# Mutating a minibinder against a protein-glutamate methylesterase

The target is a protein-glutamate methylesterase from Bacteroidota.

Target sequence: MTGCRVVAIGGSAGSIPVVTALLQALPTSFPFAVFVVLHRLKNVTSSMDTILTSKGRGLVIGEPDDKEAIVAHRVYLAPQNYHLLIEADRTISLDYSEPVHYSRPSIDVTFESIAMAYAGSAVAILLSGANQDGADGLLAIVRQGGVAIVQDPATAEYPVMPQAAINRNKNAVVLTPEHIASFLHTLND

Starting binder sequence: SKEEQLKFLSELPAKELKALLDAMRNQAAIGNAYPSVLAFIKRIEKAYKKQKKKEAKQGGHHN

Backbone model:
């Protein structure tokens, strides 16, 4: 699908192996920016290190600075204790407001900001997790003309998060992790 | 590319193709009807019809 400028990936418990696989599956050259929003659990630190070491595959991965301009062919990780917001001028804001769904970063907050800033140029992907964060954000993506993808709950270690999104939006595209990875290759220009 | 899209679509069961088709039609209906989006919709439609027919045969004699 041509015209995609942003791919956003959200998840929590059980999502790290899938996030890693999706980043490894990115096309050699991709014309979009990638945002990864993961709930921070005390036991996730080693998994974040694994994601960051994917840099050895030629990917530019890192946590953004406040007010950083969004550029293609980059992977942005939402930093700990901040909400990652996408502004209308296509810059990144880091916001230390109250937790949403008991979390900072919140998947809903980032997805909602992407829906407003990128509309039909956004693809949002929601993976394994133990609460309902992300469901409202995916609905916002669809309402603004973007594509909402949900990991098949049957394949999720923690199906609560993908199932909540499916319950909230019956038109979400439910795909296995393998098929999500294949979908990313259709987003090349 | 067209080839990458066709390969991806060939891997999907009818249920996933239907969900994708509905999502892409909604995008076009909201005013995001770029030529590339419309082309992708046509390819999904073809893949869905083919896969639905194939799955009907696998499900026995319900034609």
């Amino acid at each position: 699908m041509t015209g995609c400028r942003v791919v956003a990936i959200g998840g929590s418990a059980g999502s790290i192996p899938v996030v890693t696989a999706l980043l490894q599956a990115l096309p050699t050259s991709f014309p979009f920016a990638v945002f990864v929003v993961l709930h921070r659990l005390k036991n996730v630190t080693s998994s974040m290190d694994t994601i960051l070491t994917s840099k050895g595959r030629g990917l530019v991965i890192g946590e953004p600075d406040d007010k950083e301009a969004i550029v293609a062919h980059r992977v942005y990780l939402a930093p700990q204790n901040y909400h990652l917001l996408i502004e209308a001028d296509r810059t990144i804001s880091l916001d230390y407001s109250e937790p949403v769904h008991y979390s900072r970063p919140s998947i809903d907050v980032t997805f909602e900001s992407i829906a407003m800033a990128y509309a039909g140029s956004a693809v949002a992907i929601l993976l394994s997790g133990a609460n309902q964060d992300g469901a409202d954000g995916l609905l916002a993506i669809v309402r603004q003309g973007g594509v909402a993808i949900v990991q098949d709950p049957a394949t999720a270690e923690y199906p609560v998060m993908p199932q909540a999104a499916i319950n909230r939006n019956k038109n979400a595209v439910v795909l296995t992790p393998e098929h999500i990875a294949s979908f990313l290759h259709t987003l090349n220009d | 590319s067209k080839e990458e899209q066709l390969k991806f679509l060939s891997e999907l069961p009818a249920k996933e193709l239907k969900a994708l088709l509905d999502a892409m039609r909604n995008q076009a209906a909201i005013g995001n009807a770029y030529p590339s989006v419309l082309a992708f919709i046509k390819r999904i439609e073809k893949a869905y019809k083919k896969q639905k027919k194939k799955e009907a045969k696998q499900g026995g004699h319900h034609n």

Every structure here is modeled, and every statement about binding is a prediction drawn from those models rather than a measurement.

## Round 1: N32M

Binder N32, in a loop, only grazes target G120, Q144 and G145. Compared with the starting sequence, N32M produces equivalent predicted binding, so the parent sequence stays as it is.

The methionine finds no lasting contact, although binder N26 gains a hydrogen bond to the backbone of target V142. Position 32 seems too peripheral for a hydrophobic side chain to bury useful surface.

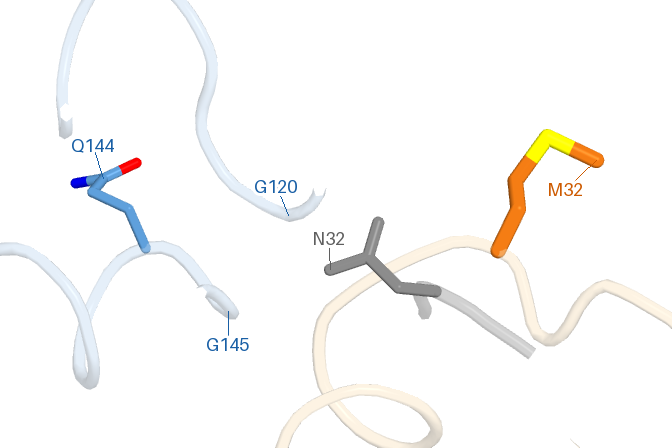
N32M near target G120, Q144 and G145, with the old side chain in gray, the new one in orange and target residues in blue. Here and below, any dashes link polar atoms that lie close in one sampled model; the description keeps to bonds found in a majority of the models.

## Round 2: F8W

Binder F8, in helix 1, rests against S182, F183 and T186 on a target helix. The F8W variant is predicted to bind far worse and is dropped.

The model cannot place this binder with confidence, so there are no new contacts to read. Tryptophan's double ring may be too large for the space phenylalanine occupies.

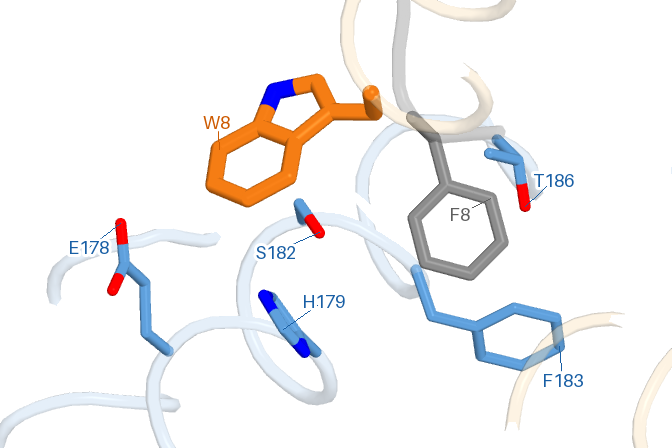
F8W with target E178, H179, S182, F183 and T186.

## Round 3: F8L and A23V

Two binder mutations come together: F8L replaces the ring lying against target S182, F183 and T186, and A23V enlarges a helix 2 residue that brushes target N171 and V173. The prediction is reduced binding, and neither is kept.

L8 contacts target H185 and T186 but loses S182 and F183, while V23 presses against N171 and V173. Binder Q5 gains a hydrogen bond to the target T186 backbone, and binder L9 and P13 meet target T186 and H179, respectively. Added contacts evidently do not guarantee a better interface. This round cannot say which mutation is responsible.

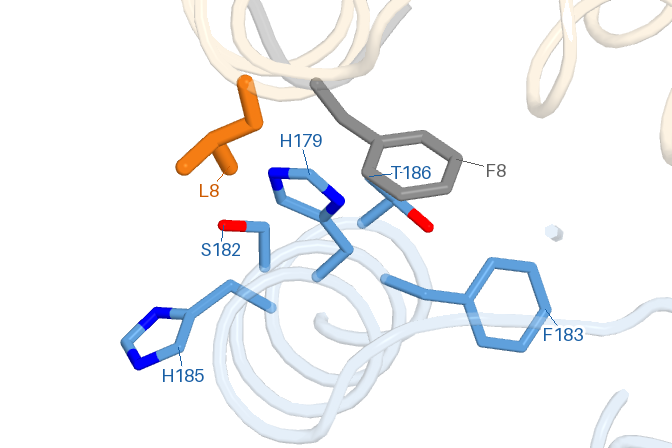
F8L with target H179, S182, F183, H185 and T186.

## Round 4: S1G and Y34E

Binder S1 and Y34 both lie in loops, and neither has a persistent contact with the target. Together, S1G and Y34E produce tighter predicted binding, and the double mutant becomes the parent sequence.

The new residues make no lasting contact either, so the interface does not explain the gain. Neither mutation can be credited individually.

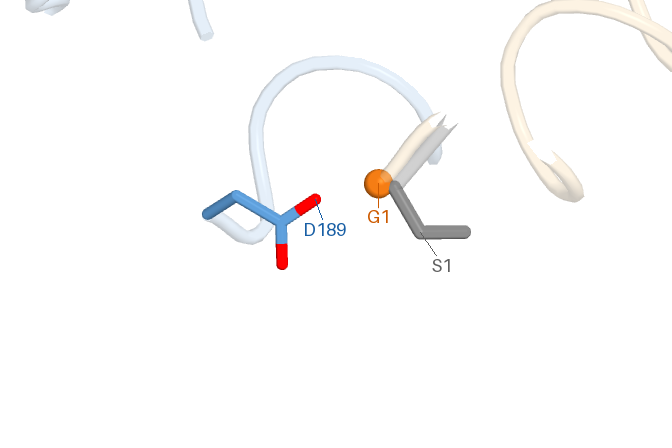
S1G with target D189.

## Round 5: A23V

Here A23V is made alone, at the binder alanine that lightly touches target N171 and V173. The variant is predicted to bind worse and is discarded.

V23 sits against target strand residues V147 and V173. That looks like a good hydrophobic match, but valine branches close to the backbone, which suits a helix less well and may crowd a close approach. The same cost could have contributed in round 3.

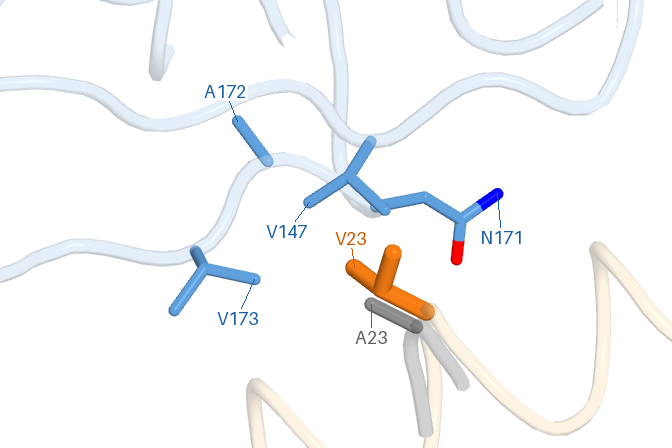
A23V with target V147, N171, A172 and V173.

## Round 6: E4Y and E16R

Binder E4, in helix 1, skims target H185 and T186. Binder E16, in helix 2, lies against target L175 and hydrogen bonds to H179. The predicted call for E4Y with E16R is no real change, and the parent sequence stands.

The binder adopts a different pose, however. Y4 now grazes target V142 and N171, while R16 hydrogen bonds to the backbones of target T186 and N188 and contacts L187 and D189. This says little about how either side chain would suit the original site.

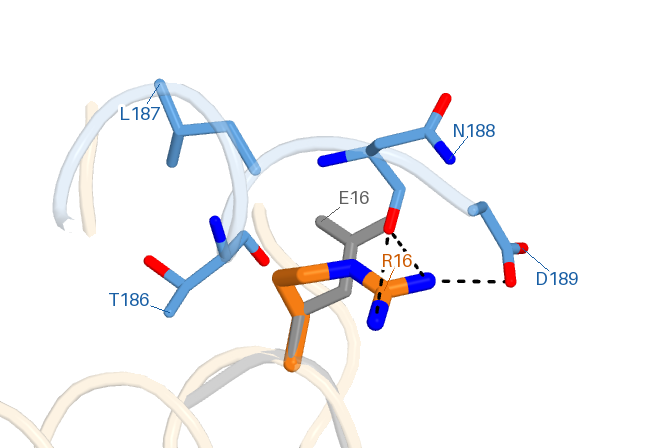
E16R with target T186, L187, N188 and D189, the old binder laid onto the new pose.

## Round 7: E16L

E16L puts a hydrocarbon side chain in place of the binder glutamate that contacts target L175 and hydrogen bonds to H179. Against the parent sequence it produces much looser predicted binding and is not kept.

The pose shifts, leaving L16 in only faint contact with target V174. Binder A19 loses target V173, and binder F40 loses target M1. Leucine cannot form side-chain hydrogen bonds, so a likely reading is that this position needs a polar group despite its hydrophobic neighbors.

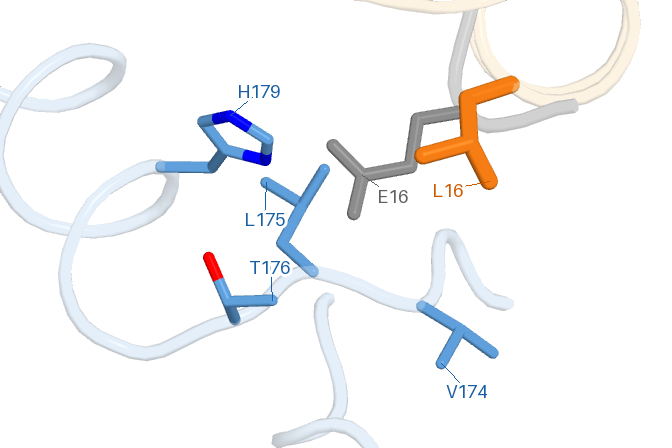
E16L with target V174, L175, T176 and H179.

## Round 8: K15H

Binder K15, in helix 2, has no regular partner on the target. The K15H variant brings no predicted gain or loss, and lysine stays.

Histidine also fails to engage the target, which probably explains the tolerance. Elsewhere, binder Q27 adds a hydrogen bond to the target G145 backbone, without evident benefit.

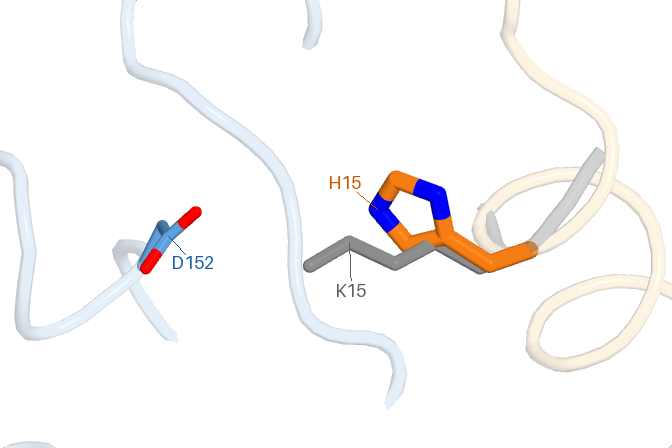
K15H with target D152.

## Round 9: L12G and A23V

Binder L12, in the loop between helices 1 and 2, leans on target H179, and binder A23 lies just within reach of target N171 and V173. Combining L12G with A23V is predicted to reduce binding sharply, and the pair is rejected.

No reliable pose emerges. A23V alone was less damaging, which suggests that L12G adds a cost of its own. Glycine would remove the packing against H179 and could loosen the loop, though L12G is never tested alone.

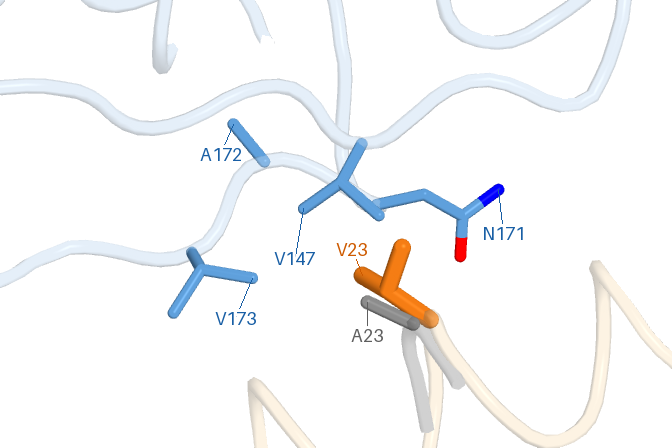
A23V with target V147, N171, A172 and V173, the variant laid onto the earlier design's pose.

## Round 10: Q27E

Binder Q27, in helix 2, hydrogen bonds to the backbone of target G120 and rests against G145. Q27E produces far looser predicted binding, so the parent sequence is unchanged.

E27 still touches G145, but the G120 bond is gone, and a new contact between binder E16 and target V174 does not compensate. Glutamate has nearly the shape of glutamine, yet it is negative and cannot donate a hydrogen bond. The target probably presents backbone carbonyl oxygens here, which favor a donor.

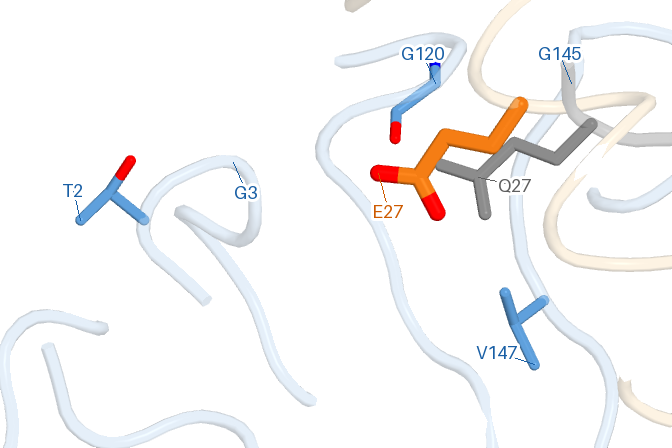
Q27E with target T2, G3, G120, G145 and V147.

## Round 11: V37I

Binder V37, in helix 3, makes slight contact with target M1 and T2. The V37I variant is predicted to bind about as well as the parent sequence and is not carried forward.

I37 grazes target R5 instead. Binder F40 loses target M1, while binder Q27 gains a bond to the target G145 backbone. This edge of the interface appears to accommodate an extra carbon without profiting from it.

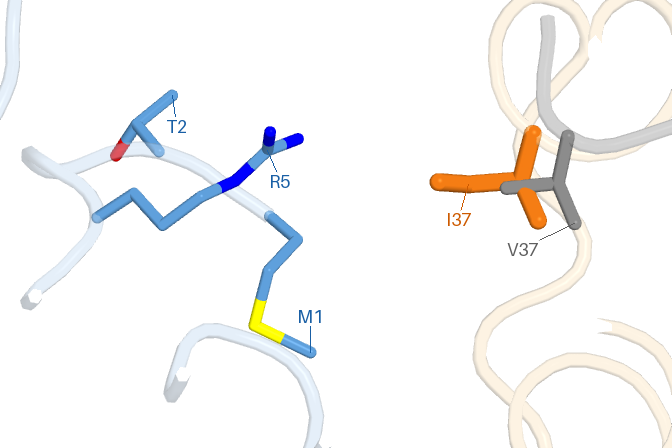
V37I with target M1, T2 and R5.

## Round 12: E16S

E16S shortens the binder side chain that lies against target L175 and hydrogen bonds to H179. The prediction is enhanced binding, and this becomes the parent sequence, alongside S1G and Y34E.

S16 hydrogen bonds to the backbone of target V174. Binder F8 also reaches target L175, and binder Q27 bonds to the target G145 backbone. A small polar residue may let the binder settle closer to the target strand. This fits the earlier variants: leucine offers no polar group, and the long arginine appears only in a different pose.

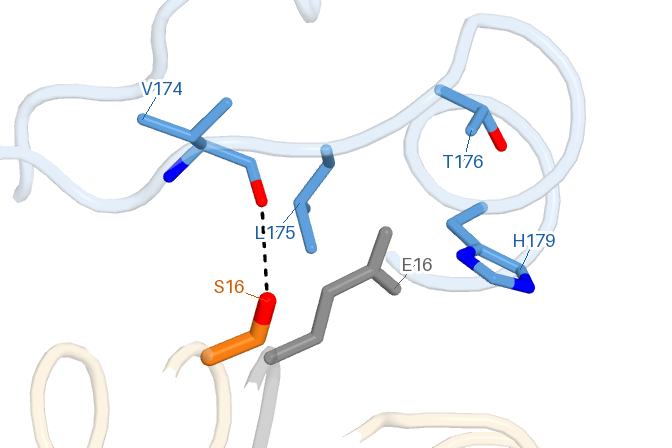
E16S with target V174, L175, T176 and H179.

## Round 13: A23G

In the current parent sequence, binder A23 just brushes target V173. A23G produces much looser predicted binding and is set aside.

G23 lies in marginal contact with target N171 and V173, and binder Q27 loses its bond to the G145 backbone. These changes seem small for such a loss, so glycine may also be destabilizing helix 2. Alanine favors helices more than either glycine or valine does, which would fit both results.

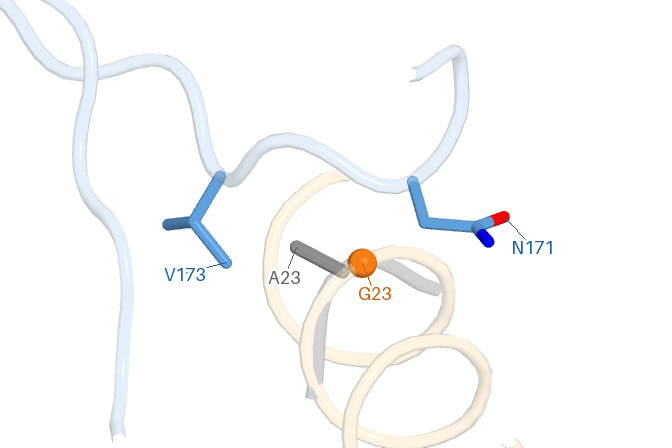
A23G with target N171 and V173, the old binder laid onto the new pose.

## Round 14: F8Y

Binder F8 now nestles against target L175, S182, F183 and T186. The F8Y variant shows neither gain nor loss in predicted binding, so phenylalanine remains.

Y8 contacts target S182 and H185. As in round 3, binder Q5 bonds to the target T186 backbone, and binder L9 and P13 meet target T186 and H179. Meanwhile, binder E4 loses target H185, and binder S36 loses its hydrogen bond to target T2. The site seems to accept a single aromatic ring, with these exchanges roughly canceling.

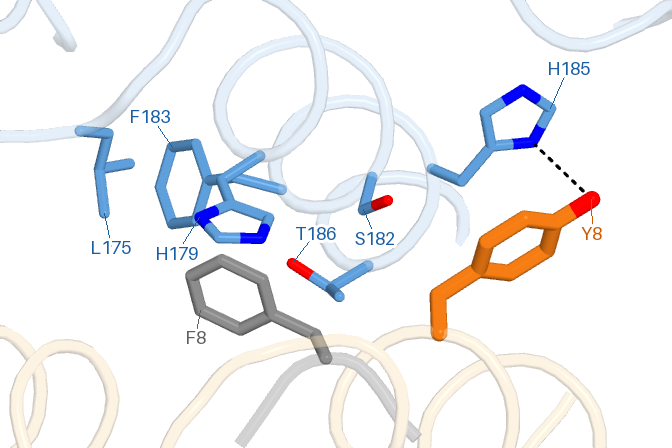
F8Y with target L175, H179, S182, F183, H185 and T186.

## Round 15: Q27K

Binder Q27 now hydrogen bonds to the backbones of target G120 and G145 and also lies against G145. Q27K is predicted to enhance binding and is kept.

K27 retains both hydrogen bonds, while binder S36 loses some packing against target T2. The gain probably reflects the character of those bonds, since a positively charged donor suits carbonyl oxygens. The predicted order of lysine, then glutamine, then glutamate supports that inference.

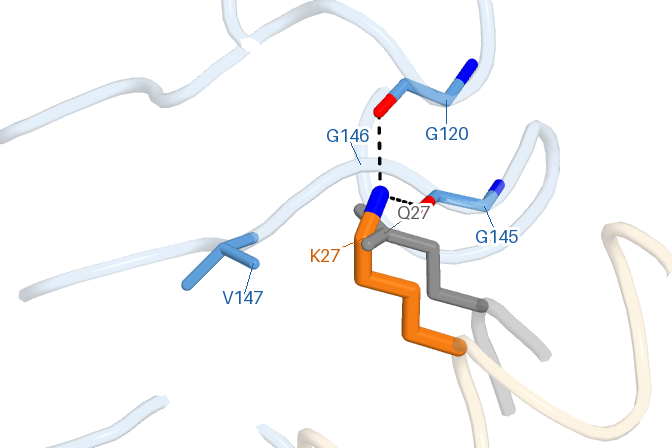
Q27K with target G120, G145, G146 and V147.

## The final design

The best design carries S1G, Y34E, E16S and Q27K. It is predicted to bind far better than the starting sequence, and its interface is modeled with confidence.

Final binder sequence: GKEEQLKFLSELPAKSLKALLDAMRNKAAIGNAEPSVLAFIKRIEKAYKKQKKKEAKQGGHHN

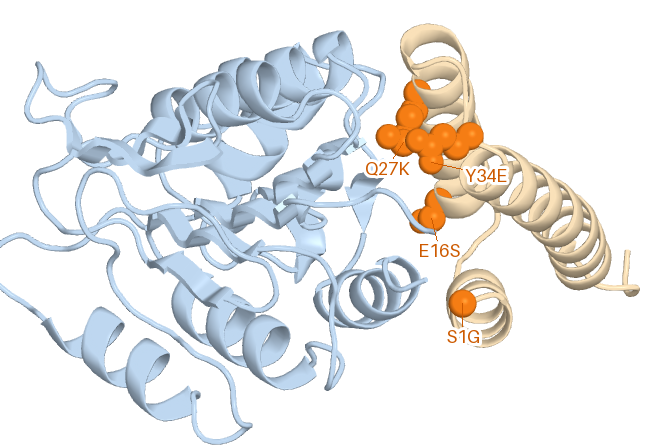
The whole final complex, with the target in pale blue, the binder in pale orange and side chains that differ from the start as orange spheres.

## What this target wants from a binder

Along the target helix, the predictions favor a single aromatic ring at binder position 8, where phenylalanine meets target L175, H179, S182, F183 and T186. Tyrosine is tolerated, but tryptophan is strongly disfavored. Binder L12 adds packing against target L175 and H179 and seems worth retaining, while binder E11 hydrogen bonds to target H179 and S182.

On binder helix 2, the predictions favor a hydrogen-bond donor at position 27, preferably lysine, facing the backbones of target G120 and G145. Glutamate should be avoided there. Position 23 does best with alanine, rather than valine or glycine. Position 16 favors small, polar serine and disfavors leucine, although the serine's bond to target V174 is not among the final model's contacts.

Binder L20 against target V173, and binder M24, V37 and F40 around target M1, supply further hydrophobic contacts, but only V37 is tested. The mutations at binder positions 15, 32 and 37 make little predicted difference, and the benefit of S1G with Y34E remains unexplained.